The target, a bacterial DUF5713 family protein: MVDEGKAILLRLCERIEAEQPSDLPTLYGLTQAATEEFNALDREFMATGSGIETVAREWICDEFCFVASAYGFTDADAEVLTAGRDW

The starting binder, a nanobody numbered sequentially along its chain: QWQLVESGGGLVQAGGSLRLSCTASGRTYISYPAGWYRQTAGNEREWVAFILYWGVTKYADSVKGRFTISRDNAKNTVYLQMNSLKPEDTAVYYCARAGRDEETGLLPMYWGQGTPVTVSS

The site is helical. Hydrophobic target residues, including Leu9, Phe66, Val67 and Ala70, lie alongside the acidic Glu17, Asp62 and Glu63. The binder meets them mainly through CDR2, with help from CDR1 and CDR3. Every structure and binding effect described here is predicted by computation rather than measured. Each mutant is built on and compared with the template, the best design so far.

What does V56F/K58N do in CDR2, where Val56 touches target Lys6 and Leu10, and Lys58 touches target Cys13 and forms a salt bridge with Glu17?

The mutant scores below the template and has no reliable pose. Neutral asparagine cannot keep the salt bridge, a likely cost, though the bulkier phenylalanine may also matter.

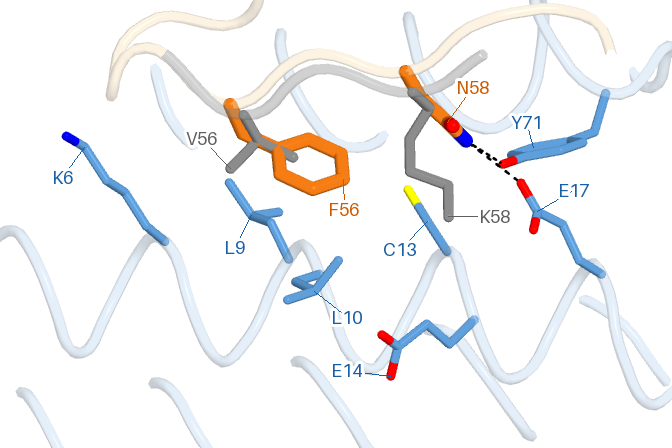
V56F/K58N near target Lys6, Leu10 and Glu17, with old side chains gray, new ones orange and target residues blue. In every panel, a dashed line is a polar contact in that particular model; only those that persist from model to model count as bonds in the text.

Binder Leu52 in CDR2 sits against target Leu9, Glu63 and Val67, while Leu107 in CDR3 meets target Cys65. How does L52R/L107F fare?

It scores far below the template, and its contacts are uncertain. Arginine may bring charge into a partly hydrophobic spot, but its effect cannot be separated from the phenylalanine's.

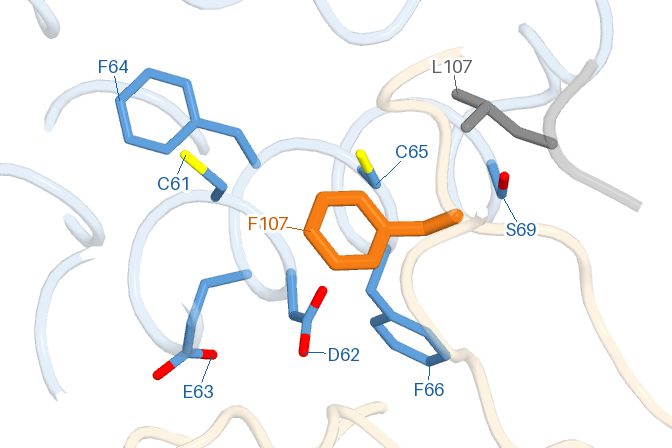
L107F overlaid on the template's pose, near target Asp62, Cys65 and Phe66.

What if the same leucines take the uncharged pair L52Y/L107M?

This scores below the template, with no dependable placement. Methionine resembles leucine in size, so crowding by tyrosine is a plausible but unproven cause.

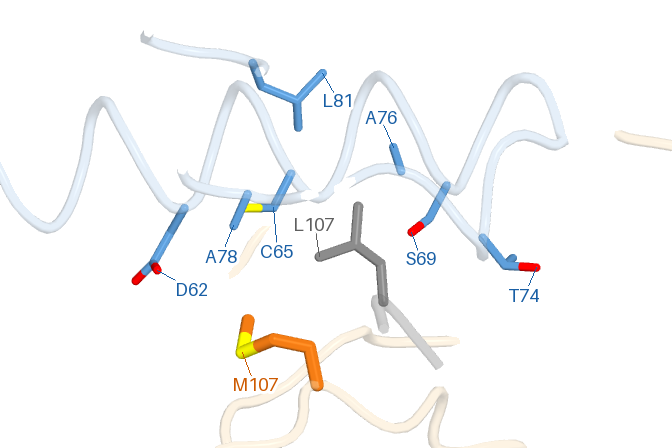
L107M overlaid on the template's pose, near target Cys65, Ser69 and Ala78.

Pro33 in CDR1 and Phe50 in CDR2 both rest on target Phe66, and Phe50 also reaches target Cys13 and Ala70. What follows from P33V/F50W?

The mutant scores below the template. Its pose is unresolved, but both replacements are hydrophobic, which suggests that shape matters here too.

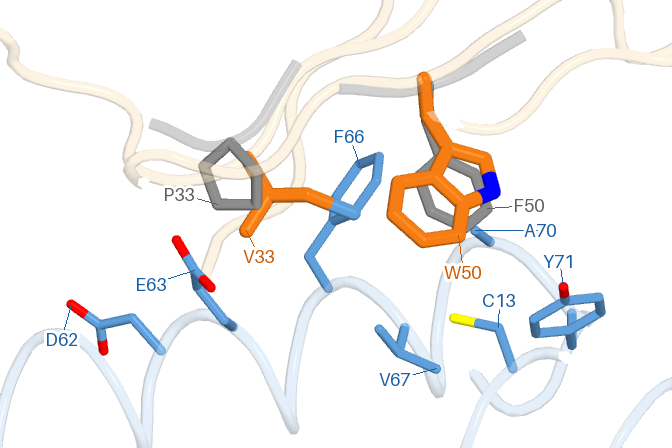
P33V/F50W beside target Cys13, Phe66 and Ala70.

Trp54 in CDR2 contacts target Gly5, Lys6, Phe38 and Ile60, and its backbone hydrogen-bonds to Glu63. How does W54Q/L107D do, given that it also replaces the leucine on target Cys65?

It scores far below the template and cannot be placed with confidence. Two hydrophobic side chains become polar, and the aspartate may be repelled by nearby target Asp62.

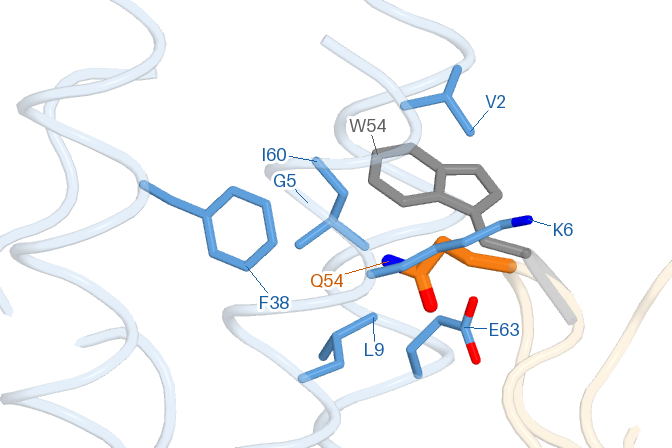
W54Q overlaid on the template's pose, near target Gly5, Phe38 and Ile60.

And if that tryptophan alone is changed, as W54L?

The mutant scores about level with the template and is not kept. Leu54 touches target Gly5, Lys6 and Leu9. Elsewhere, binder Leu107 gains target Ala78 and binder Phe50 loses target Cys13. A smaller hydrophobic side chain apparently suffices at 54.

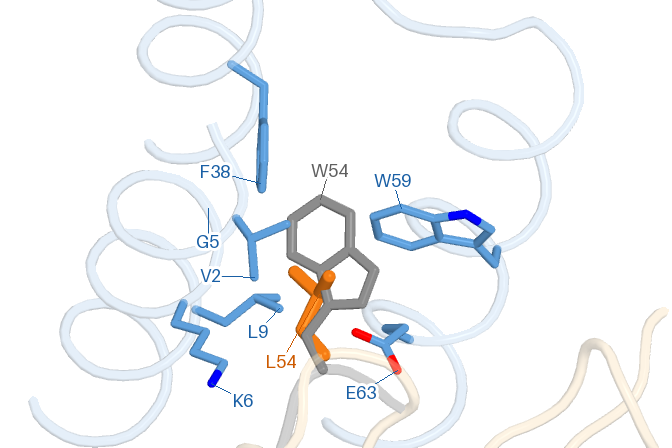
W54L beside target Gly5, Lys6 and Leu9.

What comes of P33Y/L52H, which replaces the proline on target Phe66 and the leucine on target Leu9, Glu63 and Val67?

The pair scores far below the template. No trustworthy pose emerges, but two aromatic rings may crowd this closely fitted region.

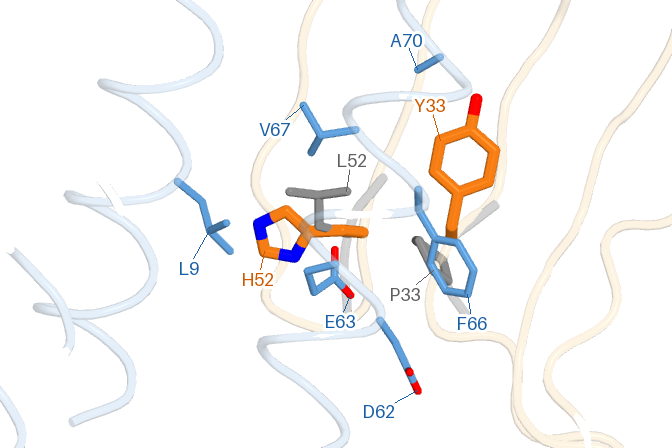
P33Y/L52H beside target Leu9, Glu63 and Phe66.

F50M/L52I alters the binder side chains lying on target Phe66 and Val67, respectively, while keeping both hydrophobic. How does it compare?

It scores below the template, leaving the new contacts unknown. The flat ring at 50, leucine's particular branching at 52, or both may be needed for the fit.

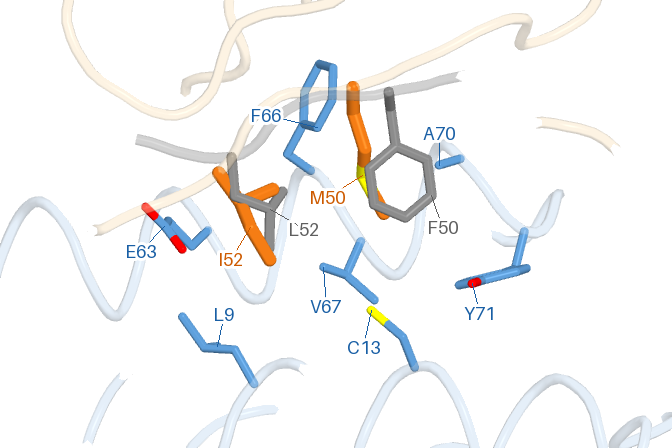
F50M/L52I beside target Leu9, Phe66 and Val67.

Binder Val56 lies on target Lys6 and Leu10, and Met109 in CDR3 on target Phe66 and Ser69. Where does V56K/M109W land?

It scores far below the template, without a credible pose. The new lysine could repel target Lys6, and tryptophan could be too large at 109.

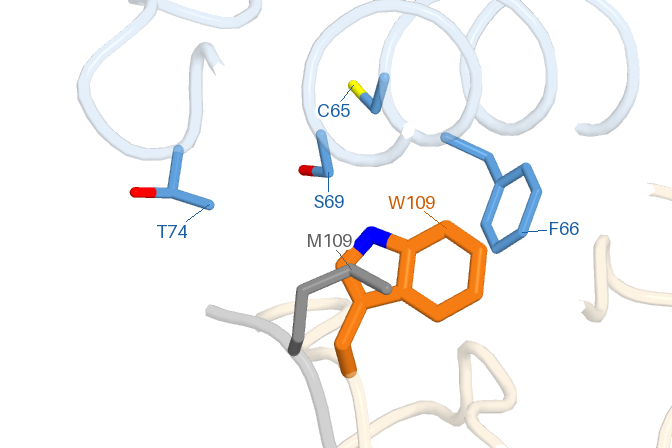
M109W overlaid on the template's pose, near target Phe66 and Ser69.

In CDR1, Pro33 presses on target Phe66 and Ala34 only grazes it. What is the effect of P33K/A34W?

The result scores below the template. Its geometry is uncertain, so added charge and bulk beside Phe66 are only possible causes.

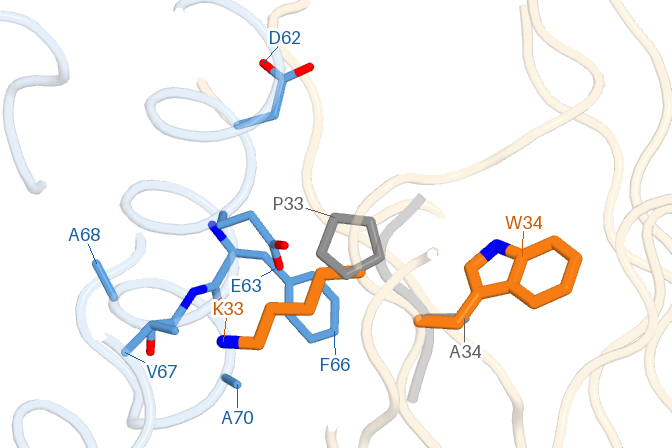
P33K/A34W overlaid on the template's pose, near target Asp62, Glu63 and Phe66.

What about P33H/L52A, which enlarges the binder residue on target Phe66 and shrinks the one on target Leu9 and Val67?

This mutant scores below the template and lacks a reliable pose. Alanine probably gives up hydrophobic contact, while histidine may fit less neatly than proline.

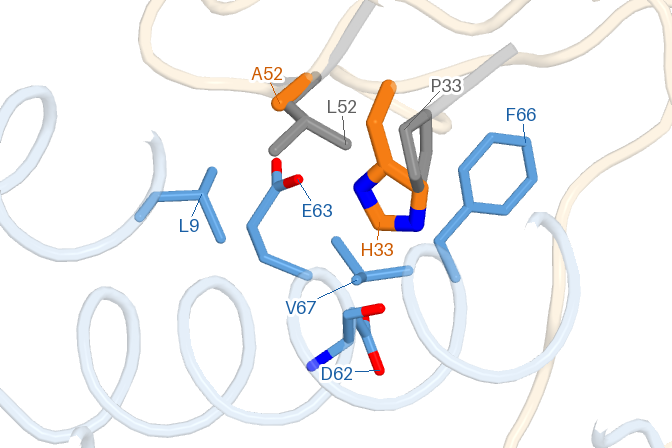
P33H/L52A beside target Leu9, Phe66 and Val67.

Binder Lys58 pairs with target Glu17, and Ala96 in CDR3 just brushes target Phe66. How does K58M/A96W turn out?

It scores below the template, which remains the starting design. The new contacts are unclear. Methionine, like asparagine earlier, removes the charge at 58, though the bulky tryptophan could equally be responsible.

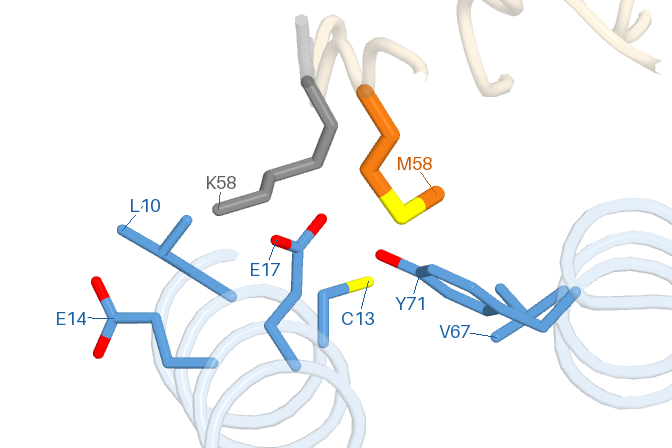
K58M beside target Leu10, Cys13 and Glu17.

Tyr53 in CDR2 leans on target Trp59 and Glu63, with a backbone hydrogen bond to the latter, and binder Ala34 skims target Phe66. What does A34S/Y53R bring?

The mutant scores above the template and replaces it. Arg53 keeps the Trp59 contact and the backbone bond and adds a salt bridge to target Asp62. Ser34 still hardly meets Phe66, and binder Trp54 loses target Phe38. The new charge pair is a plausible reason, though the two changes arrive together.

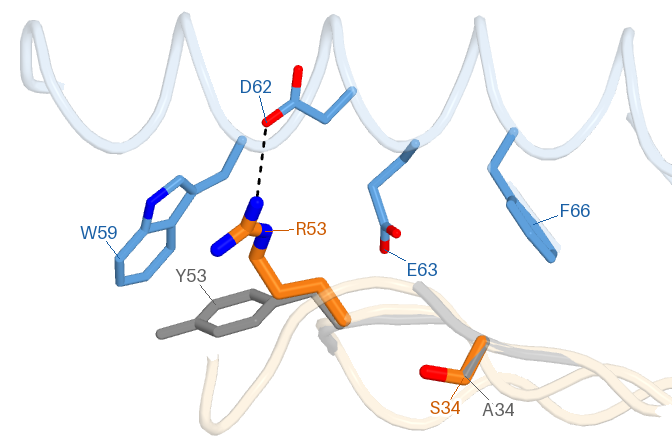
A34S/Y53R beside target Trp59, Asp62 and Phe66.

What happens with K58R alone, at the binder lysine that touches target Cys13 and pairs with Glu17?

Scoring above the template, it is carried forward. Arg58 keeps both contacts and adds target Leu10, although binder Trp54 loses a backbone hydrogen bond to target Lys6. Arginine probably helps by offering more surface while preserving the positive charge.

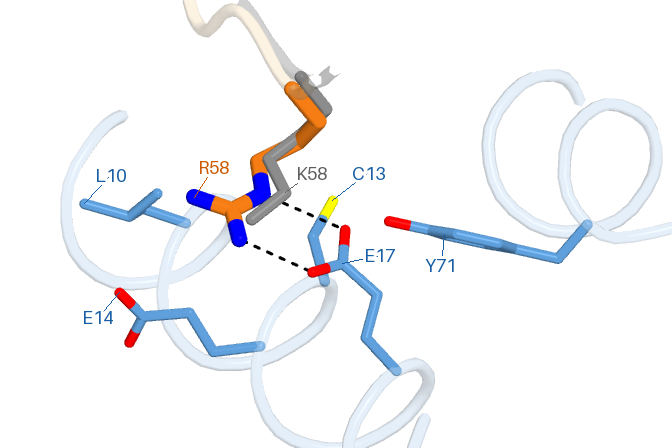
K58R beside target Leu10, Cys13 and Glu17.

Binder Arg53 now pairs with target Asp62, and Leu106 in CDR3 touches target Asp75. How does R53Y/L106P compare?

It scores about the same as the template, which stays. Tyr53 trades the salt bridge for contact with target Glu63, and Pro106 makes no lasting contact. Binder Pro33, Trp47 and Phe50 gain contacts, while binder Tyr37 and Trp54 lose hydrogen bonds and Leu52 leaves target Phe66. These shifts may offset one another, and the Asp62 bridge appears dispensable in this setting.

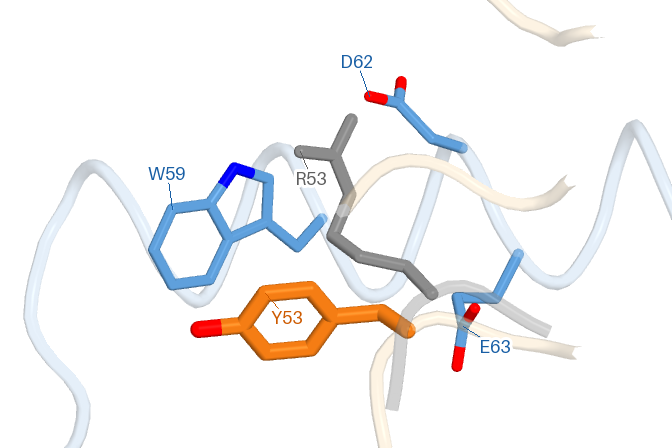
R53Y beside target Trp59, Asp62 and Glu63.

In CDR3, Ala98 rests on target Phe66. Binder Leu107 now touches target Cys65, Thr74 and Ala76, with backbone hydrogen bonds to Ser69 and Thr74. What does A98G/L107W do?

This mutant scores above the template and takes its place. Trp107 lies across target Cys61, Asp62, Cys65 and Ala78 without those hydrogen bonds, while Gly98 only grazes target Asp62 and Phe66. Binder Pro33, Trp47 and Phe50 gain contacts, and binder Tyr37, Leu52 and Trp54 lose some. The broad indole may cover the helix better, perhaps with room made by glycine, but neither change is tested alone.

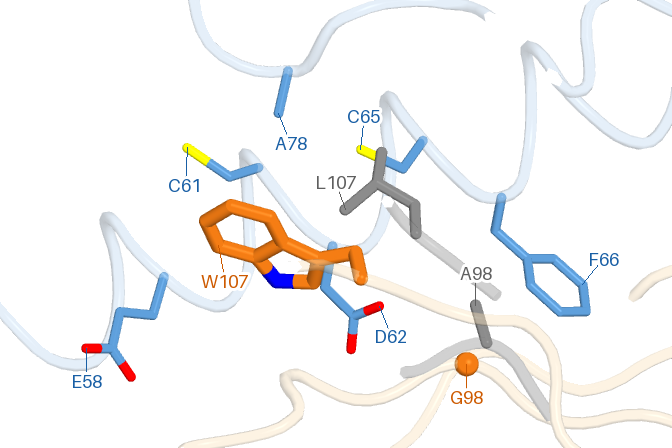
A98G/L107W near target Cys61, Asp62, Cys65 and Ala78, with the old binder overlaid on the new pose.

The best design overall carries A34S/Y53R/K58R/A98G/L107W and scores far above the start, with a moderately confident predicted interface: QWQLVESGGGLVQAGGSLRLSCTASGRTYISYPSGWYRQTAGNEREWVAFILRWGVTRYADSVKGRFTISRDNAKNTVYLQMNSLKPEDTAVYYCARGGRDEETGLWPMYWGQGTPVTVSS

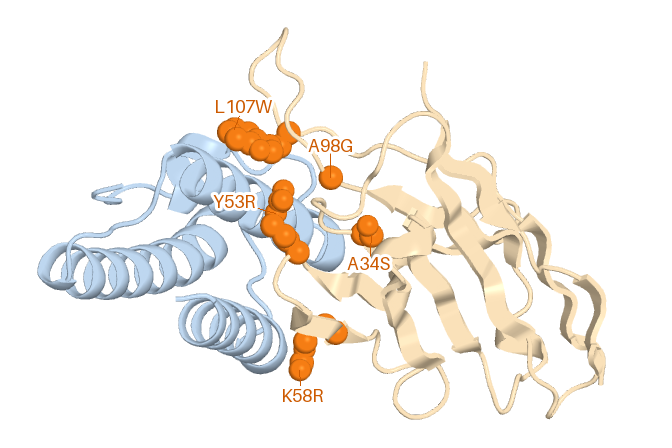
The final complex, with the target pale blue, the binder pale orange and side chains that differ from the start as orange spheres.

Against this target, the predictions favor a closely fitted hydrophobic center bordered by positive charge. Binder Pro33, Phe50, Leu52 and Met109 cover the patch around target Phe66 and Val67, with binder Trp47 on target Ala70 and Tyr71 and binder Val56 on target Lys6 and Leu10. Every mutant altering binder position 33, 50, 52, 56 or 109 scores below its template, although all carry paired changes, so individual blame is uncertain.

Around that center, the best-supported choice is arginine at binder position 58, facing target Glu17. Arginine at 53 reaches target Asp62, though tyrosine can also serve. Position 54 accepts tryptophan or leucine, and tryptophan at 107 is favored together with glycine at 98. The predictions argue against adding bulk or charge to the center, neutralizing position 58, or making 54 and 107 polar together.